The target is a methylated-DNA--[protein]-cysteine S-methyltransferase from an unclassified Synechococcus, possibly just one domain of it.

Target sequence: MGSDTVRFLLRPCWLGWILLAATPRGILAITLGDQPGPLSEELCQRHPAAELAAADPELEGWLAQVLAAIDEPVPPPPLDLGGTPFRRRVWQELTLIPAGRTVSYAELARRLGEPRSVRAVAQACGANPIALAIPCHRVIGSDGSLRGYRWGLERKKALLEREAGRHGT

Starting antibody Fv, with heavy (H:) and light (L:) chains each numbered sequentially and target residues left unprefixed: VH: QVQLQQSGAELMKPGASVKISCKSTGYSLTEYDTEWIKQRPGHGLEWIGEIQPGDGNINYNEKFKGKATFTADTSSNTAYMQLSSLTFEDSAVYYCARNNFHSADDDTYYWGQGTSVTVSS VL: DIVMTQSPSSLSASLGGRVTITCKASQDIDDMLGWYQHRPGKGPRLLIHYTNKRAPGIPSRFSGGGSGRDYSFNISNLEPEDIATYYCLQRYGGSTFGGGTKLEIK

Computed backbone of the complex, before any changes:
Amino acid sequence: MGSDTVRFLLRPCWLGWILLAATPRGILAITLGDQPGPLSEELCQRHPAAELAAADPELEGWLAQVLAAIDEPVPPPPLDLGGTPFRRRVWQELTLIPAGRTVSYAELARRLGEPRSVRAVAQACGANPIALAIPCHRVIGSDGSLRGYRWGLERKKALLEREAGRHGT
Amino acid sequence: QVQLQQSGAELMKPGASVKISCKSTGYSLTEYDTEWIKQRPGHGLEWIGEIQPGDGNINYNEKFKGKATFTADTSSNTAYMQLSSLTFEDSAVYYCARNNFHSADDDTYYWGQGTSVTVSS
Amino acid sequence: DIVMTQSPSSLSASLGGRVTITCKASQDIDDMLGWYQHRPGKGPRLLIHYTNKRAPGIPSRFSGGGSGRDYSFNISNLEPEDIATYYCLQRYGGSTFGGGTKLEIK
């Protein structure tokens, strides 16, 4: 098999624990949780040869960029997106939703030119491999409900509340 | 504990309308999709469409536009499908089912027991 | 609408044997395909979702595969309880069942 080396780091943050994993092409995963062990276990099930890189300046810089983007516009770090062609289209469209703004699942489907594929769009949001940098937390029900978030509705709520206060930063 | 309980069998005349109910327990109707499926003997399964009451999203199979109408009463946690202008071809068993709208995967694990509609003169 | 062409429409196999059922979509459906079992007197039952992921409690003798427009479903080590009609269902744009495959076991 010819896959690239996956490097990762773990840090505490205001959302609990955050794992960032990358290949030479960019970030392949960002995950969130209450404890660091389960995050690394999940990564290593998918990438058994993944290597902890606790002091890697490039990964530290990318993590800082991702976290800072919650409060202010910053350049996006490079991403190494897998997934199907449709999932990548959804994830790329998500990156266009600015912090402090939300869209409905139906509106996202319309932006993709797929207004009858709202279920498929929502499932792609649930399959998002890269928390924060692909901001699926910014997609909500048209009634304002949060619906779901791969890393927990409390984190989705906290992200949206912080982003809504962005004008005061 | 999750259950979808459908209304009972209906014997109808051509040209009439019928309303089938699907009462959900163990979850809020507004948090999931409710799907409707037709099973006509000799014709297999047909997806009629879906409703998300919390979002107001309704999606009909083109074949059933004008035939089927979905509504929901969130206070009773009940979804409804009305079939209008009944014909002999509408004789079937109709199922409701729950699916998780936001899941990365399809998880339609919960089905109603089915409602038999018979249209005869 | 996305048309699902399912083959064969019926088949017969021996206990302990293996069968393969296929579905072809009229367009790429991005792996958003499920397989359902419908036994006489029972409601439909999800077996496989997202092409190859088994639903909870489904034995490993049921499997799925494919991509793009072309999908397959396999049952190995056939048991009497497998007498049913099997359907594919696409979830990419709306939803569409295939025509079904009636399985008989002798």

Every structure and outcome here is a computed prediction, and nothing was measured.

What do H:D55Q, H:A104Q, H:D105A and L:Y50I do to the starting design? In CDR-H2, H:D55 hydrogen-bonds S142 and salt-bridges R147, but lies near the like-charged D143. In CDR-H3, H:A104 rests on A127 and H:D105 grazes Q123, while L:Y50 in CDR-L2 hydrogen-bonds R87. The design is level by the score, so the start remains the incumbent. H:Q55 sheds both the repulsion and the salt bridge, L:I50 loses R87, and H:Q104 bonds to Q123 and G126. Gains and losses may cancel.

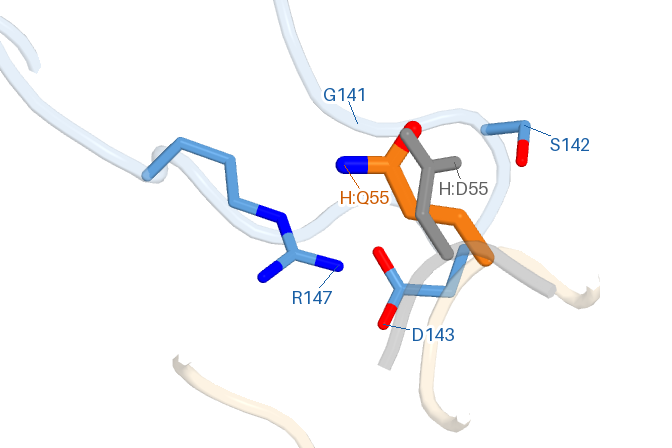
H:D55Q near S142, D143 and R147, with the old side chain gray, the new one orange and target residues blue. Here and below, any dashes link polar atoms that lie close in one sampled model; the text counts only contacts that most of the models share.

How about H:N59Y, H:D105G and L:R91P? H:N59 and H:D105 only brush R116 and Q123, while L:R91 in CDR-L3 lies against R119 despite their shared charge. This design is far inferior by the score. No reliable pose emerges, so contacts cannot explain it, though proline and glycine could disturb the loops' shapes.

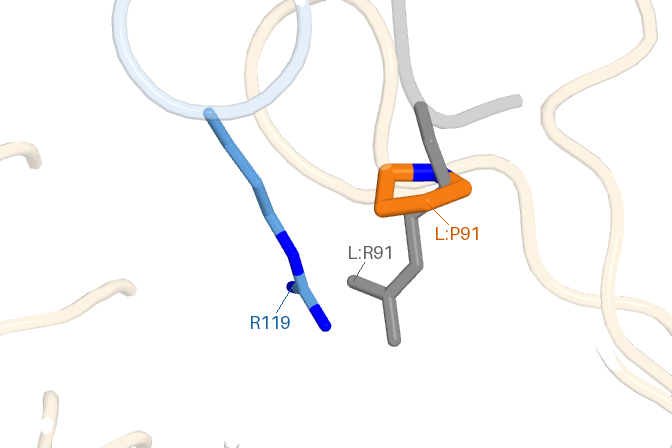
L:R91P beside R119.

Do H:E35D, L:Y92M and L:G93Y make a difference? H:E35 in CDR-H1 salt-bridges R119, L:Y92 contacts F86 and bonds to E114 and S117, and L:G93 skims R116. By the score, little changes, and the incumbent stays. The shorter H:D35 still reaches R119, L:M92 keeps F86 and the backbone bond to S117, and L:Y93 leans on R116. The lost E114 bond may be dispensable.

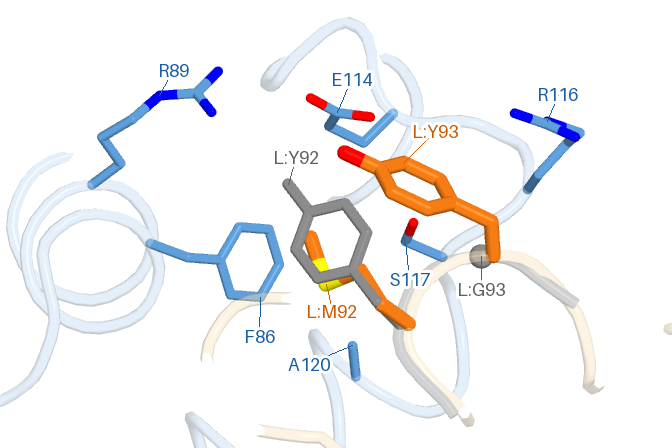
L:Y92M and L:G93Y near F86, E114, R116 and S117.

What follows from H:N57L, H:F101G, L:Y50Q and L:R91K? H:N57 hardly reaches V118, whereas H:F101 in CDR-H3 nestles among Y105, R119, A122 and R147. L:Y50 holds R87, and L:R91 meets R119. The result is inferior by the score. H:L57 now covers V118, L:K91 stays on R119 and L:Q50 switches to Q123, but glycine leaves the ring's space empty, a plausible cost.

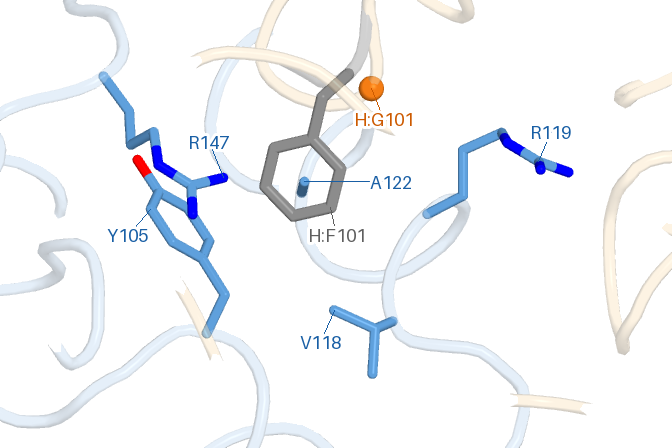
H:F101G among Y105, R119, A122 and R147.

And the pair H:S103V and L:Y50E? H:S103 in CDR-H3 grazes Q123, and L:Y50 lies along R87. The design proves inferior by the score. H:V103 finds no lasting contact, and L:E50 fails to pair with R87 despite its opposite charge. Losing R87 is an incomplete explanation, since the level design with L:I50 loses it too.

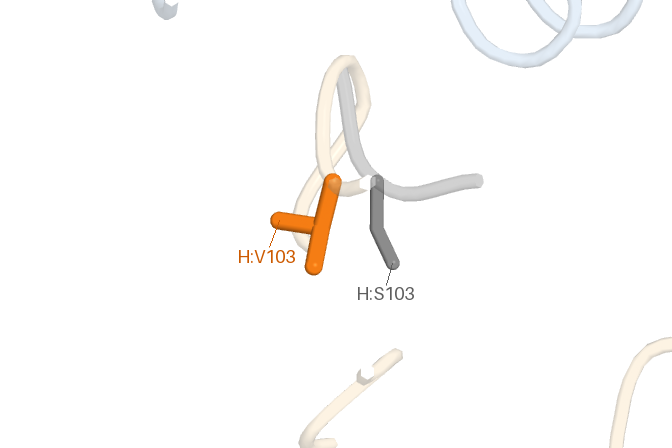
H:S103V, with no target residue near enough to draw.

Where do H:N99M, H:S103F, L:Y50H and L:Y92E lead? The two CDR-H3 residues lightly touch R119 and Q123, L:Y50 bonds to R87, and L:Y92 contacts F86 and E114. By the score, this design is far inferior, and it has no dependable pose. Glutamate near E114 might be repelled, but that is conjecture.

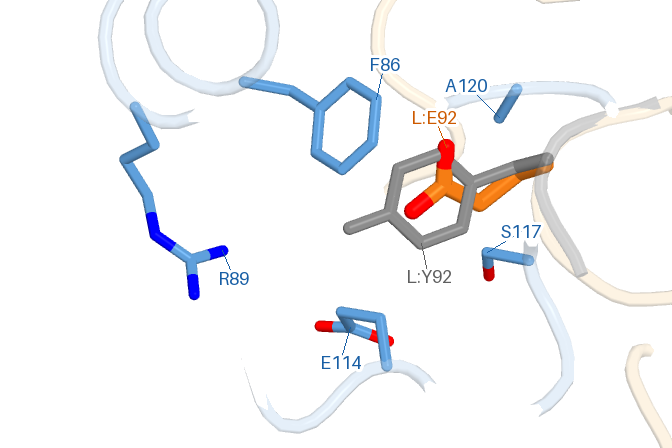
L:Y92E laid onto the earlier design's pose, near F86, E114 and S117.

What comes of H:D55E and H:N57Y, both in CDR-H2? H:D55 engages S142 and R147 close to D143, and H:N57 is at the fringe of V118. The design is far superior by the score and becomes the incumbent. H:E55 keeps the salt bridge and bonds to S142 without crowding D143, while H:Y57 settles on V118. The backbones of H:T30 and H:G54 also bond to R147. A longer acid and a broader nonpolar surface probably both suit this patch, though their effects cannot be separated.

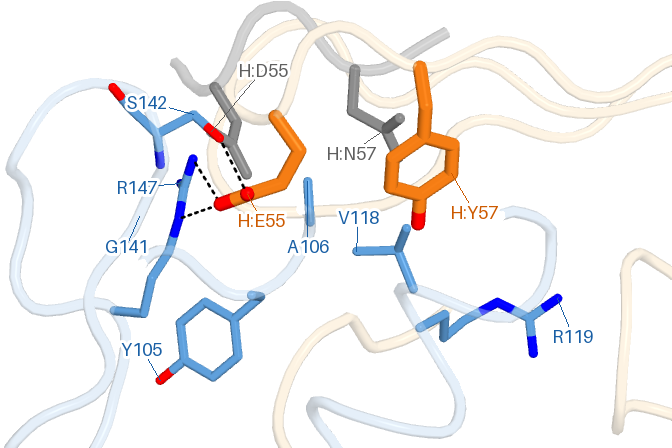
H:D55E and H:N57Y near V118, S142 and R147.

How does the incumbent take H:E55D, H:H102F, H:A104P and L:M32F? H:E55 pairs with R147, H:H102 in CDR-H3 hydrogen-bonds Y105, H:A104 skims R87 and Q123, and L:M32 in CDR-L1 covers F86 and A120. The outcome is inferior by the score. H:P104 meets G126 and A127, and L:F32 keeps methionine's partners. However, H:D55 loses R147, H:F102 leaves Y105, and L:Y50 loses its bond to R87. These polar losses may outweigh the added packing.

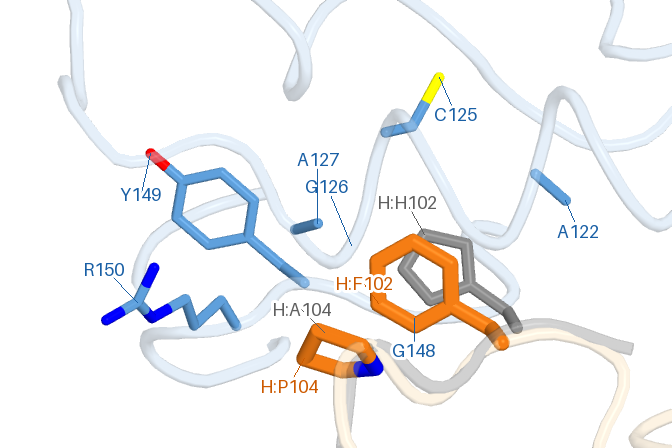
H:H102F and H:A104P near C125, G126, A127 and Y149.

What about H:E50W, H:E55Y, H:H102R and L:D30R? H:E50 in CDR-H2 and H:E55 salt-bridge R119 and R147, H:H102 bonds to Y105, and L:D30 in CDR-L1 bonds to T84 and the F86 backbone. The design is far inferior by the score, with no trustworthy pose. Removing three acids and adding two arginines probably clashes with this arginine-rich surface.

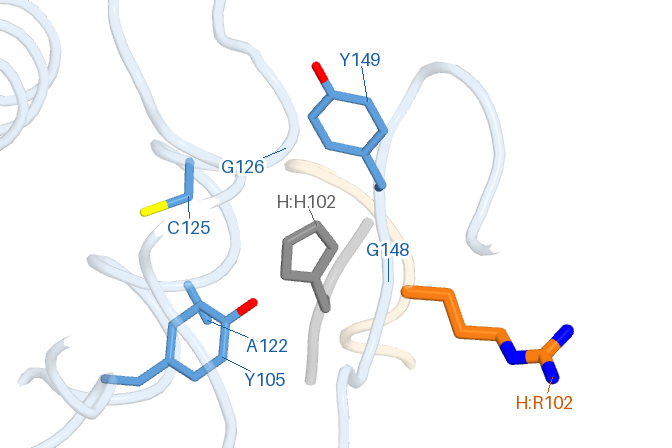
H:H102R laid onto the earlier design's pose, near Y105, G126 and Y149.

What happens with H:A104P, L:M32Y and L:Y92L? H:A104 makes only glancing contacts, L:M32 lies on F86 and A120, and L:Y92 meets F86, E114 and S117. Superior by the score, this design is the new incumbent. H:P104 fits against G126 and A127, and L:L92 retains F86 and S117. L:Y32 keeps its packing and adds hydrogen bonds to R87 and the A120 backbone. Its hydroxyl, which phenylalanine lacks, may be part of the gain.

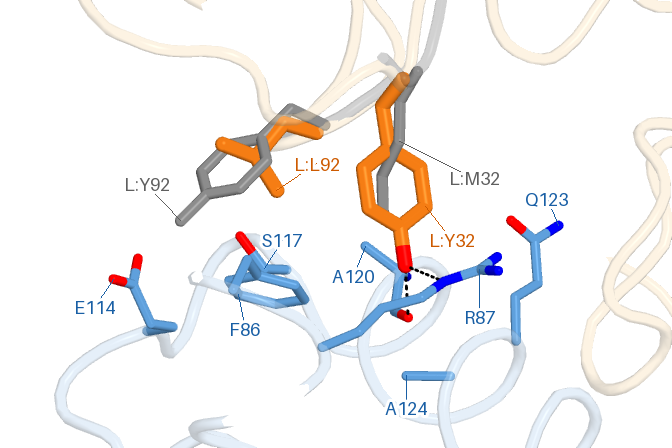
L:Y92L and L:M32Y near F86, R87, S117 and A120.

How do the larger side chains of H:H102W and L:L92F fare? H:H102 bonds to Y105 and touches G148, and L:L92 sits on F86. The score is essentially unchanged, and so is the incumbent. H:W102 trades the hydrogen bond for packing on A122 and R147, and L:F92 reaches E114. Both sites seem to tolerate bulk without rewarding it.

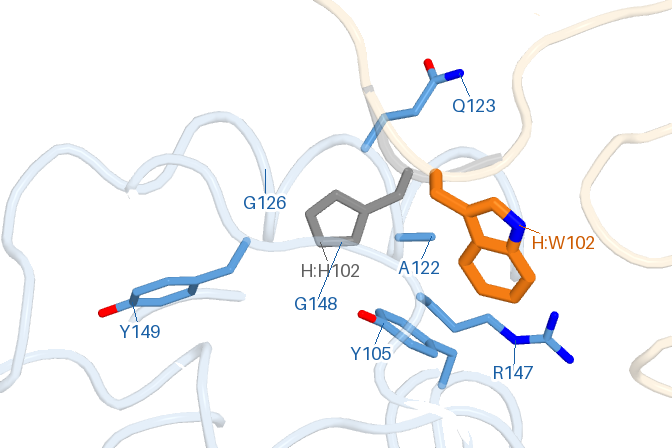
H:H102W near Y105, A122 and R147.

What if CDR-H3 takes H:N99D, H:F101Y, H:S103D and H:D106S? H:N99 lies against R119, H:F101 sits between Y105 and the arginines R119 and R147, H:S103 grazes Q123, and H:D106 has no stable partner. The design is superior by the score and takes over as incumbent. H:D99 salt-bridges R119, which H:D33 and H:E50 no longer do. H:Y101 adds a bond to R147, the H:D103 backbone bonds to Q123, and H:S106 stays peripheral. Polar groups placed within existing contacts are a likely benefit.

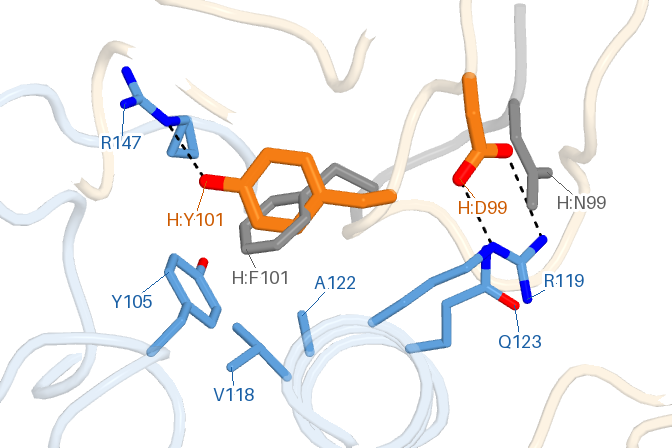
H:F101Y and H:N99D near Y105, R119, A122 and R147.

What is the effect of H:T30R, L:D30H and L:Y50E? The backbone of H:T30 in CDR-H1 bonds to R147, L:D30 bonds to T84 and F86, and L:Y50 holds R87. By the score, the design is far inferior. H:R30 salt-bridges D143 and L:E50 salt-bridges R87, yet the hydrogen bonds of all three old residues disappear, as does that of L:Y32 to R87. Exposed charge pairs apparently cannot replace that network.

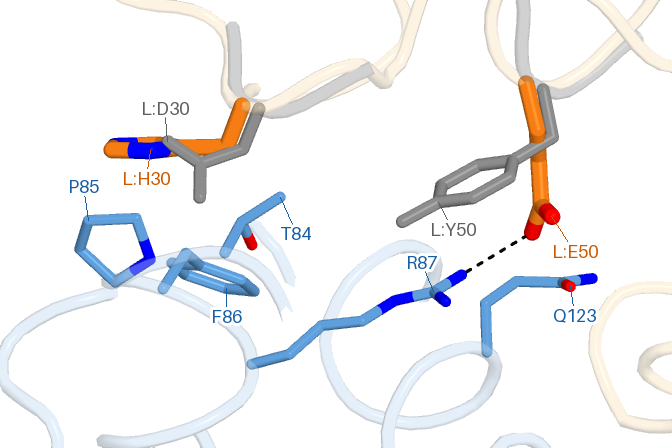
L:D30H and L:Y50E near T84, F86 and R87.

How do H:G54K, H:E55N, H:N59Q and L:G93E compare? H:G54 skims D143, H:E55 now touches Y105 and bonds to A106 and S142, H:N59 bonds to the R116 backbone, and L:G93 brushes R116. The design comes out inferior by the score. H:Q59 keeps its bond, but H:K54 and H:N55 merely rest on D143, and L:E93 approaches the like-charged E114. Lost bonds and new repulsion could both contribute.

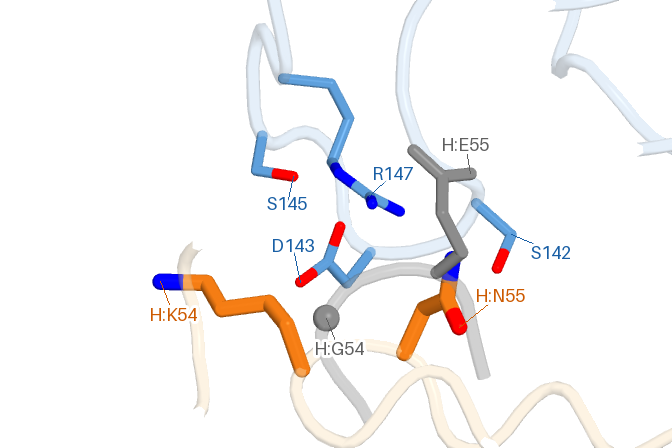
H:E55N and H:G54K near S142, D143 and R147, with the old binder laid onto the new pose.

And H:E55M with L:G94E? H:E55 bonds to A106 and S142, while L:G94 in CDR-L3 pairs backbone to backbone with R116. This design is far inferior by the score. H:M55 still touches Y105 but cannot replace the carboxylate's hydrogen bonds, and L:E94 exchanges the backbone bond for a salt bridge to R116. Either exchange may be costly.

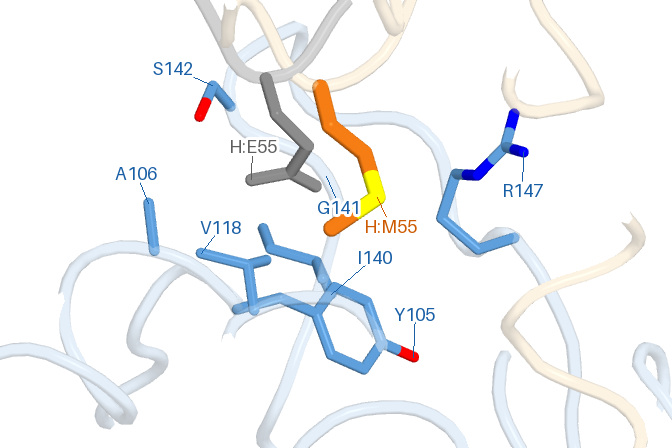
H:E55M near Y105, A106 and S142.

What do H:N100Y, H:Y101W and L:Y32L bring? H:N100 in CDR-H3 grazes Q123, while both tyrosines pack and hydrogen-bond, H:Y101 to R147 and L:Y32 to R87 and A120. The result is far inferior by the score. H:Y100 gains little, H:W101 loses R147, and L:L32 scarcely reaches the target. Both tyrosine sites probably favor a ring tipped with a hydroxyl.

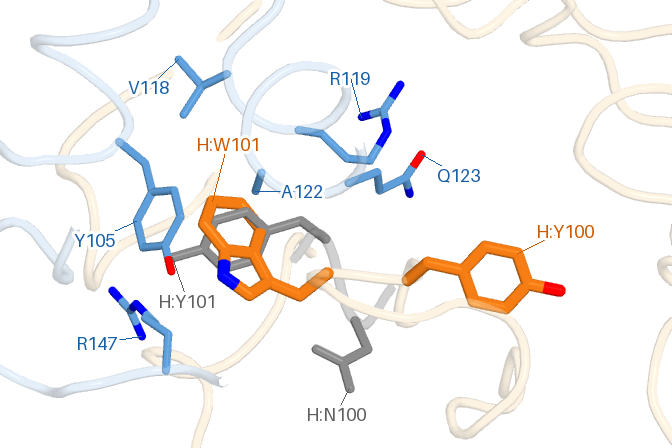
H:Y101W and H:N100Y near Y105, R119, Q123 and R147.

Where does a design with H:Y57M, H:D103S, H:P104Y and L:D30V stand? H:Y57 covers V118, H:D103 bonds to Q123, H:P104 rests on G126 and A127, and L:D30 bonds to T84 and F86. It is far inferior by the score. H:Y104 extends to R150, but H:M57 and H:S103 loosen their contacts, and L:V30 packs without hydrogen bonding. Several small losses probably add up.

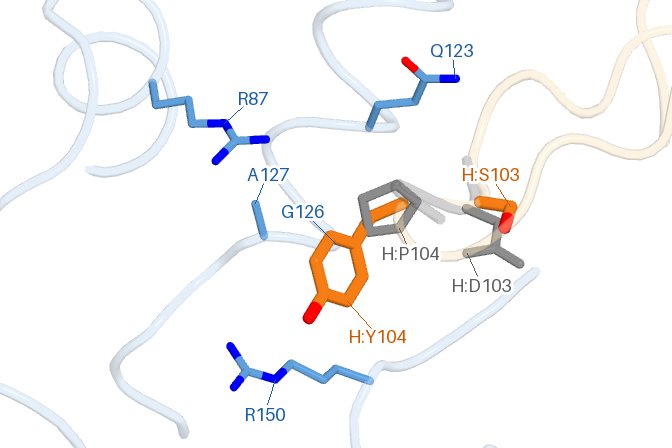
H:P104Y and H:D103S near Q123, G126, A127 and R150.

The best design overall carries H:D55E, H:N57Y, H:N99D, H:F101Y, H:S103D, H:A104P, H:D106S, L:M32Y and L:Y92L. It is far superior to the start by the score, with a confidently predicted interface.

Final sequence: VH: QVQLQQSGAELMKPGASVKISCKSTGYSLTEYDTEWIKQRPGHGLEWIGEIQPGEGYINYNEKFKGKATFTADTSSNTAYMQLSSLTFEDSAVYYCARDNYHDPDSDTYYWGQGTSVTVSS VL: DIVMTQSPSSLSASLGGRVTITCKASQDIDDYLGWYQHRPGKGPRLLIHYTNKRAPGIPSRFSGGGSGRDYSFNISNLEPEDIATYYCLQRLGGSTFGGGTKLEIK

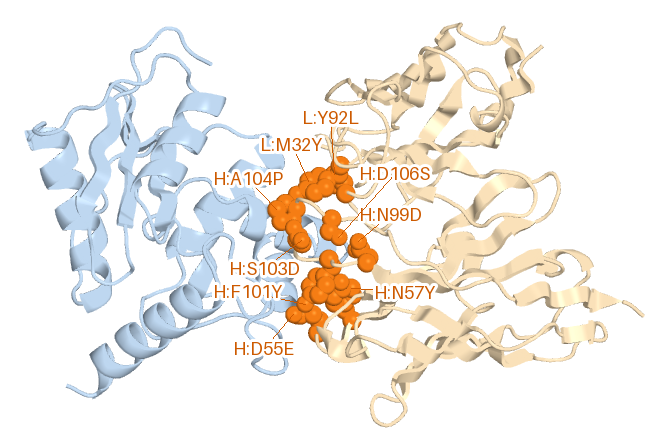
The final complex, with the target pale blue, the binder pale orange and the substituted side chains as orange spheres.

Although no substitution was tried alone, the predictions favor acids facing R119, as H:D99 and H:D107 do, and a glutamate at H:55 reaching A106 and S142. They favor tyrosines that both pack and bond, with H:Y101 at Y105 and R147, and L:Y32 and L:Y50 at R87. Nonpolar contact comes from H:Y57 on V118, H:P104 on G126 and A127, and L:L92 on F86, while L:92 and H:102 accept some variety. L:D30 appears worth keeping for T84 and F86, as does L:G94 for R116. The predictions weigh against emptying the H:101 site, swapping acids for arginines, placing acids near E114, and giving up established hydrogen bonds for new salt bridges or bulk.